User: What surface does this 63-residue minibinder cover? The target is a Flavobacteriaceae response regulator with a CheY-like receiver domain.

Target: MKRILIVDDDRIIGEMLKYMFNFRGFEVWVTANAGEAYHTILQQKIELIILDKFLAGLDGIALCTTLTTNKNTAHVPVIMMSAHPEIKMECLRAGASAFISKPFEMNTLFENIEKVLGK

Starting binder: MSARGQALITFINFLIDVFRERGMEKAVKDFKKDKDKVPFLSDEEVEELLYKAKKRANELLAQ

Predicted starting complex, target first:
């Protein structure tokens, strides 16, 4: 069972994603807080991180850069999600393993997860 | 479109996939059993979500 962290500052969106992932057999944690994300990754041995960019706090791209350059977390792939397709290259340059445009179908997301984890 | 609107569309599409896998009647029953896992949705929001997903699934079958 794969252990996934979702970082999203909209609680309802995070819980919707958690429900859909749990349905497909993933074990999921949700946080809105970048500091809590770091601790959760280590404590729960997270295997994949899904970051949503949000307007009201720490930029998700900045968090992605931090996670992908920290020796304790850099091994964990990051998938970025955004409604703004123009930021895709910035996300990839920050170390994201994949970028997914919103809105998306869950099967597309699951396919990307399999690709990222099965490398 | 709002971030929540986009997330609801994604959830509707997910429910459509579940309907195909399990049958619409069983999938609806199972989802309603899970309401403790979706406490962030009111009963009215759940019914609207299911209505939209059922409508969309029926449209796809008619094609």
């Amino acid at each position: 069972m794969k252990r996934i962290l979702i970082v999203d500052d909209d609680r309802i969106i995070g819980e919707m994603l958690k429900y859909m992932f749990n349905f497909r057999g993933f074990e999921v944690w949700v946080t809105a807080n970048a500091g809590e994300a770091y601790h959760t990754i280590l404590q729960q041995k997270i295997e994949l991180i899904i970051l949503d960019k949000f307007l009201a706090g720490l930029d998700g791209i900045a968090l992605c850069t931090t996670l992908t350059t920290n020796k304790n977390t850099a091994h964990v792939p990051v998938i970025m999600m955004s409604a703004h397709p123009e930021i895709k290259m910035e996300c990839l340059r920050a170390g994201a393993s994949a970028f997914i445009s919103k809105p998306f179908e869950m099967n597309t997301l699951f396919e990307n997860i399999e690709k990222v984890l099965g490398k | 479109m709002s971030a929540r609107g986009q997330a609801l569309i994604t959830f509707i599409n997910f429910l459509i996939d579940v309907f195909r896998e399990r049958g619409m009647e069983k999938a609806v029953k199972d989802f309603k059993k899970d309401k403790d896992k979706v406490p962030f949705l009111s009963d009215e929001e759940v019914e609207e979500l299911l209505y939209k997903a059922k409508k969309r699934a029926n449209e796809l079958l008619a094609q």

Reply: It covers a largely hydrophobic helical face bearing target I12, I13, M16, Y19, M20 and F23, with D10, F104 and M106 alongside. Binder helix 1 lies along it, and helix 2 adds contacts. All structures and binding outcomes here are computed, not measured.

User: Does the variant with R4→L, A7→Q and F14→Y count as a predicted gain in binding?

Reply: No, a large predicted loss. Binder R4 forms a salt bridge with target D10, A7 sits against I13, and F14 against Y19, M20, F23 and M106. The variant has no reliable pose, and the edits' effects cannot be separated.

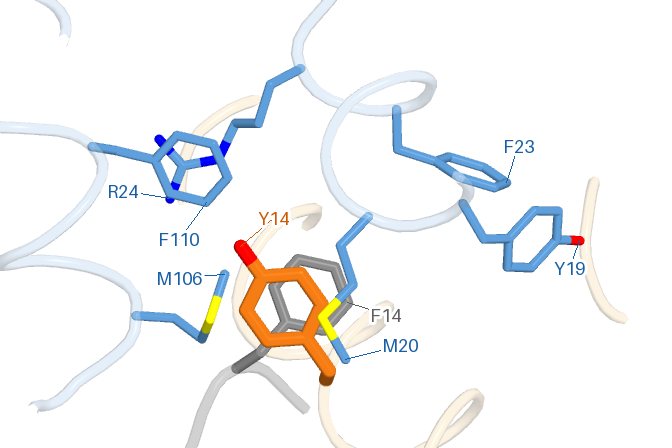
F14→Y near target Y19, M20, F23 and M106, with the old side chain gray, the new orange and target residues blue. Here and below, any dashes link polar atoms that lie close in one sampled model; some don't hold up in repeat predictions, and the text doesn't count them.

User: Quick check on L50→F: gain, loss or wash?

Reply: A large predicted loss, with no dependable pose. Binder L50, in helix 3, has no steady target contact, so the interface does not explain this.

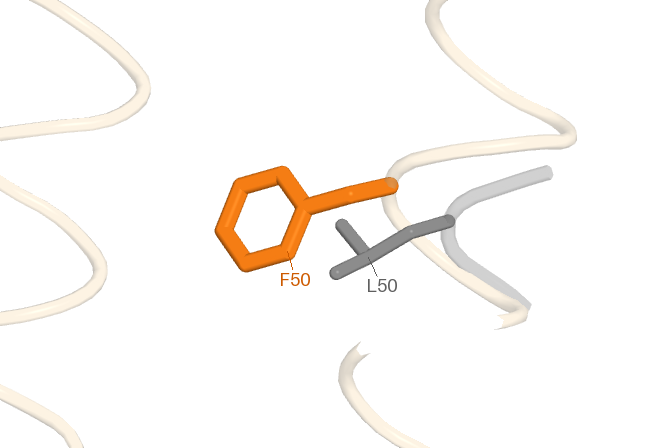
L50→F, with no target residue close enough to draw.

User: With F14→V, would the binder hold on more firmly?

Reply: No, far less firmly in the prediction, and its placement becomes uncertain. Valine is probably too short to span target Y19, M20, F23 and M106.

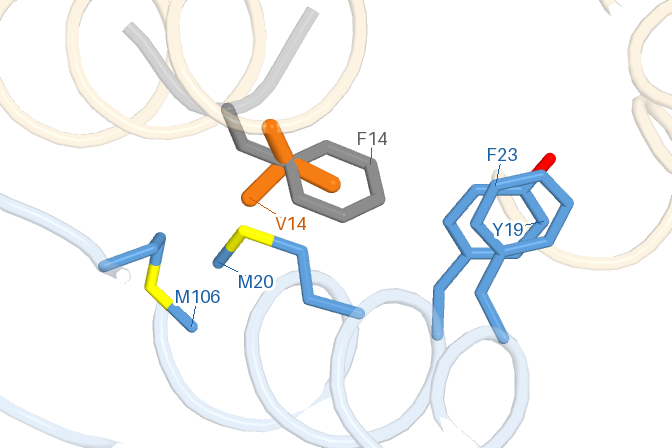
F14→V near target Y19, M20, F23 and M106.

User: Were it to carry R4→V, A7→Y and F11→L, how would it fare?

Reply: It is predicted to fare far worse, without a settled pose. The edits remove the charge facing target D10, add bulk beside I13 and take away a ring against Y19 and M20. Any could be responsible.

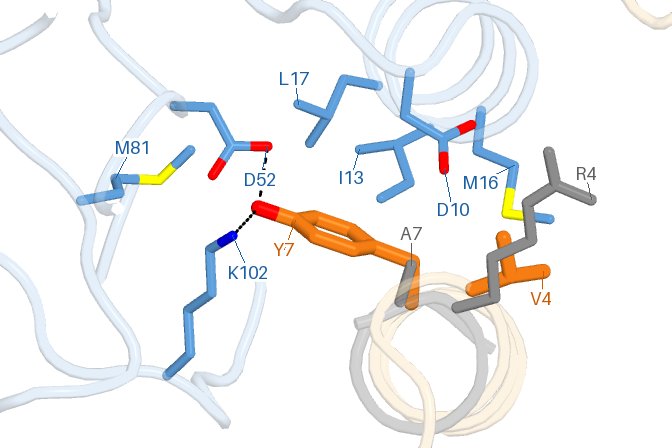
A7→Y and R4→V near target D10, I13 and M16.

User: True or false: L8→V, F11→Y and D17→S together favor binding.

Reply: False; they are predicted to disfavor it strongly, leaving no reliable pose. Binder L8 rests on target M16, F11 on Y19 and M20, and D17 hydrogen-bonds to N107. All change at once, so none takes the blame alone.

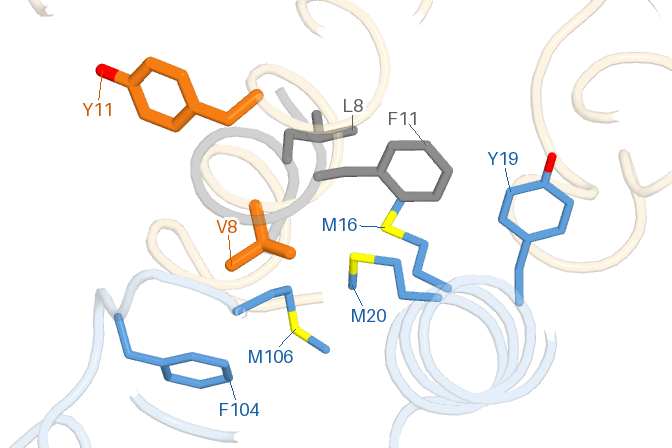
F11→Y and L8→V, laid onto the earlier pose, near target M16, Y19 and M20.

User: Is Q6→E a gain-of-binding variant?

Reply: No, predicted binding is neutral. Glutamine lies against target P103, while glutamate only grazes A83 and K102. Binder R4 also loses its packing against D10. Position 6 seems peripheral.

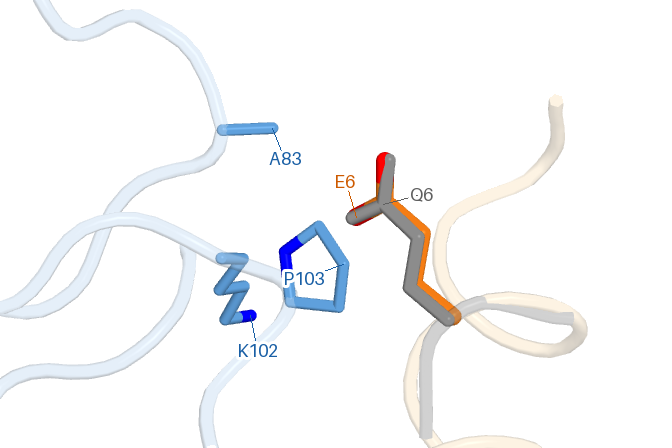
Q6→E near target A83, K102 and P103.

User: S42→N: gain, loss or wash?

Reply: A predicted wash. Neither side chain in this binder loop steadily touches the target.

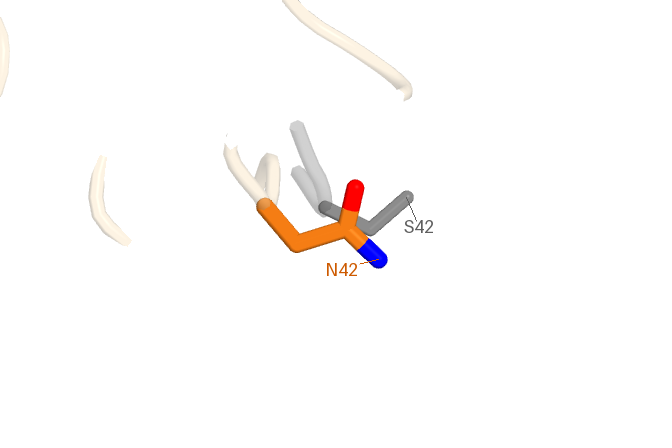
S42→N, with no target residue within drawing range.

User: Would L41→H give a firmer hold?

Reply: No, a much weaker one is predicted, with no trustworthy pose. Binder L41, in the same loop, only brushes target M16, which explains little. Perhaps leucine supports the binder's own fold.

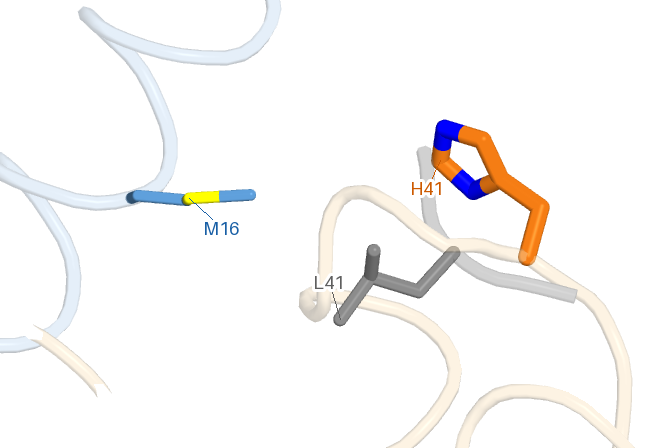
L41→H, laid onto the earlier pose, near target M16.

User: How would A3→Y, R4→M and Q6→W fare together?

Reply: Far worse, by prediction, and the pose is unresolved. Large rings replace binder A3, which skims target I13, and Q6, beside P103, while methionine cannot form the D10 salt bridge. Crowding or lost charge could be the cause.

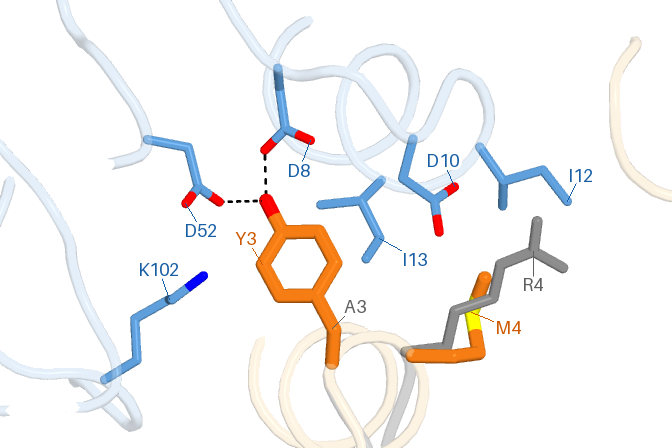
A3→Y and R4→M near target D10, I12 and I13.

User: True or false: F11→I favors binding.

Reply: False; predicted binding falls sharply and no clear pose emerges. Isoleucine is still hydrophobic, so target Y19 and M20 may need the reach and flat face of phenylalanine.

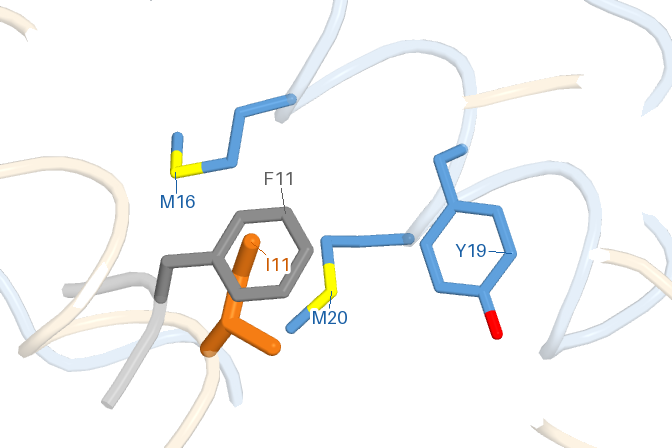
F11→I near target M16, Y19 and M20.

User: Should F14→L be considered a gain?

Reply: No, it is a large predicted loss, again without a reliable pose. Together with valine, this suggests that an aliphatic side chain cannot replace the ring among target Y19, M20, F23 and M106.

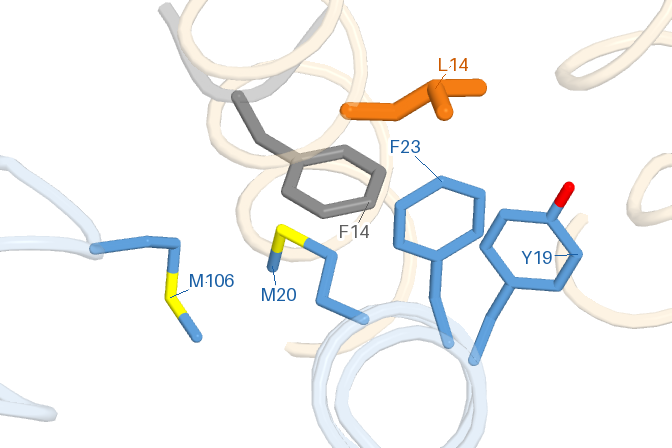
F14→L, laid onto the earlier pose, near target Y19, M20, F23 and M106.

User: Gain, loss or wash for R4→E?

Reply: A large predicted loss, with uncertain placement. Arginine pairs with target D10 and lies along I12 and I13. Glutamate is shorter and probably repels D10.

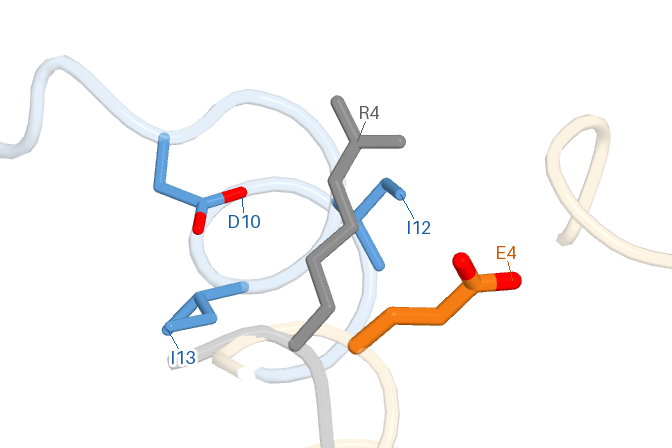
R4→E near target D10, I12 and I13.

User: Would L8→H make the binder hold more firmly?

Reply: Yes, more firmly in the prediction, and this variant becomes the current lead. Both side chains rest on target M16, so the contacts do not explain the gain.

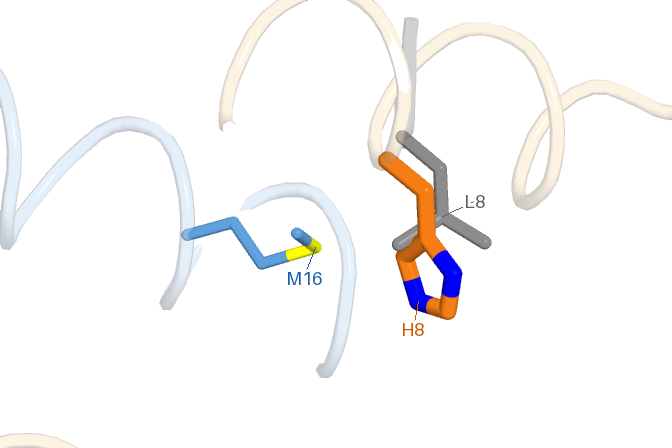
L8→H near target M16.

User: How would H8→L, K29→E and L50→F fare against the current lead?

Reply: They are predicted to do far worse, with no settled pose. Leucine returns at the position facing target M16, while binder K29 and L50 have no steady target contact. L50→F is harmful alone in the starting design, so it is a suspect. The lead keeps H8.

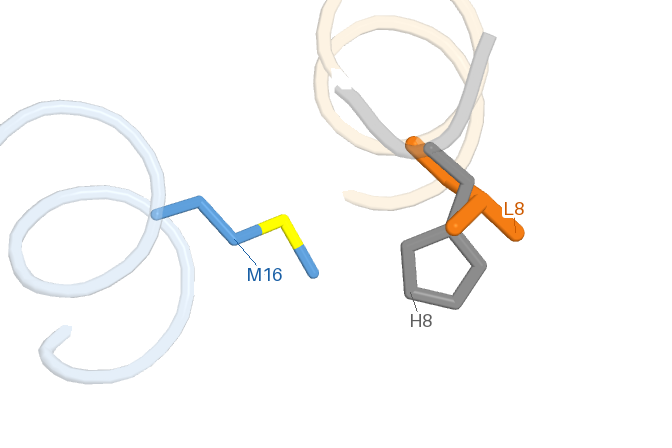
H8→L near target M16.

User: True or false: H8→L, T10→E and V18→Y together favor binding.

Reply: True, as predicted, and all three enter the current lead. Binder L8 stays on target M16, and Y18 takes over from valine on F23. E10 gives up threonine's hydrogen bond to the F104 backbone and only grazes its neighbors.

The pose also shifts. Binder F14 reaches target F110, A7 meets M16, and E47 in helix 3 forms a salt bridge with R11. Binder R22 leaves F23, F31 leaves Y19, and E21 loses a salt bridge with R24. This variant alone cannot assign the credit.

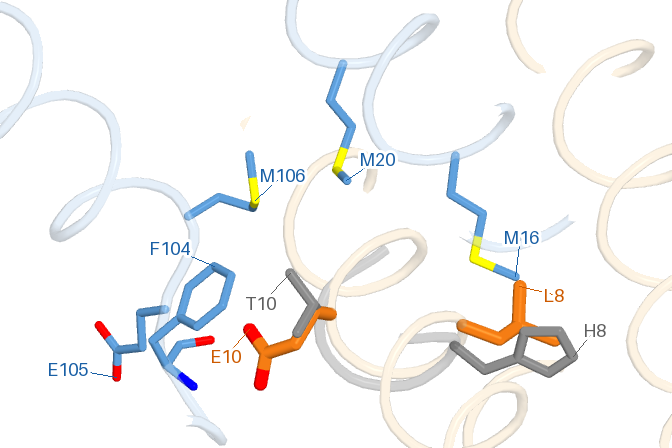
T10→E and H8→L near target M16, M20, F104, E105 and M106.

User: Is E10→T a gain-of-binding variant?

Reply: Yes, it gains predicted binding and becomes the current lead. Where glutamate makes glancing contacts, threonine hydrogen-bonds to the target F104 backbone and sits against M106. Removing a negative charge near E105 may also help. The lead now differs from the start only by V18→Y, which isolates that edit as beneficial, plausibly through ring packing on F23.

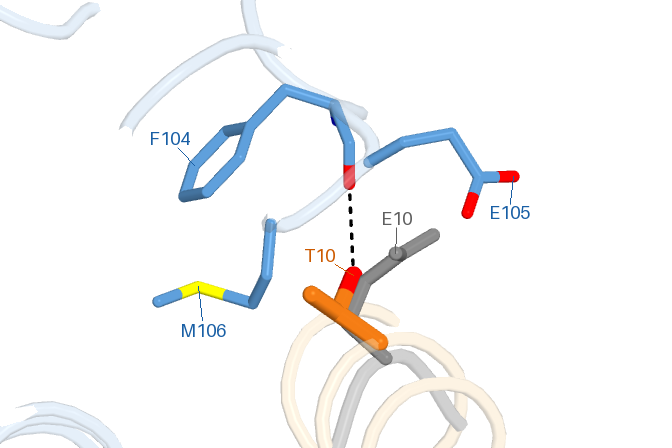
E10→T near target F104, E105 and M106.

User: Q6→E, K33→E and L50→F: gain, loss or wash?

Reply: A predicted gain, and all three are kept. Binder positions 6 and 33 make no steady target contact before or after. L50 now rests on target M16, and phenylalanine extends that to E15. Binder Y51 gains packing on I12 and a hydrogen bond to E15, and N58 meets Y19, while R4 loses packing on D10 and A7 on M16.

F50 may suit this variant, unlike the earlier ones, because helix 3 now faces the target, though its contribution is not isolated.

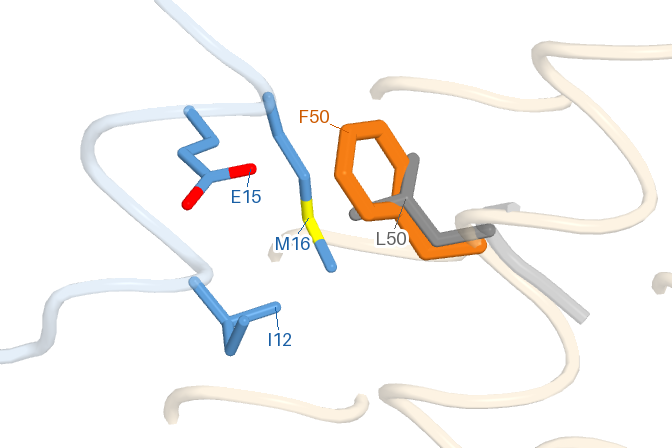
L50→F near target I12, E15 and M16.

User: Which design is best overall?

Reply: That last variant, predicted to bind far better than the start, with a confidently modelled interface. It carries Q6→E, V18→Y, K33→E and L50→F.

Final binder: MSARGEALITFINFLIDYFRERGMEKAVKDFKEDKDKVPFLSDEEVEELFYKAKKRANELLAQ

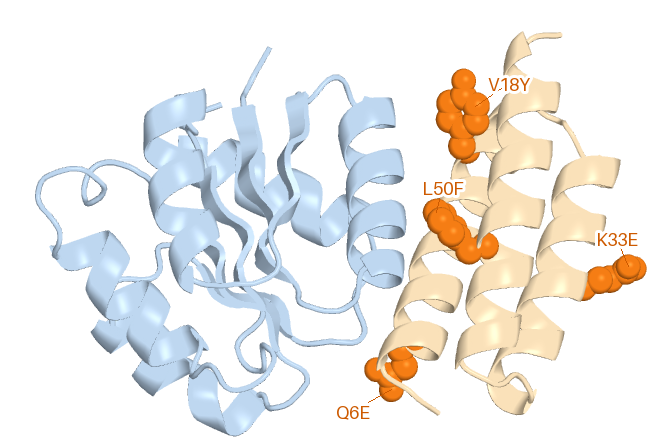
The final complex, with the target pale blue, the binder pale orange and side chains that differ from the start as orange spheres.

User: So what does this target want from a binder?

Reply: The predictions favor aromatic rings along binder helix 1: F11 on target M16, Y19 and M20, F14 on M20, F23, M106 and F110, and Y18 on F23. Around them, they favor positively charged R4 opposite D10 and small, uncharged T10 beside M106. Position 8 accepts leucine or histidine against M16.

In the final pose, binder helix 3 supplies a second strip: acidic E47 pairs with target R11, F50 covers E15 and M16, Y51 hydrogen-bonds to R11 and E15, K54 and N58 meet Y19, and L61 rests on F23.

The predictions argue against aliphatic replacements at binder positions 11 and 14, glutamate at 4 or 10, and histidine at 41. Phenylalanine at 50 is favored only in a design whose helix 3 already lies against the target.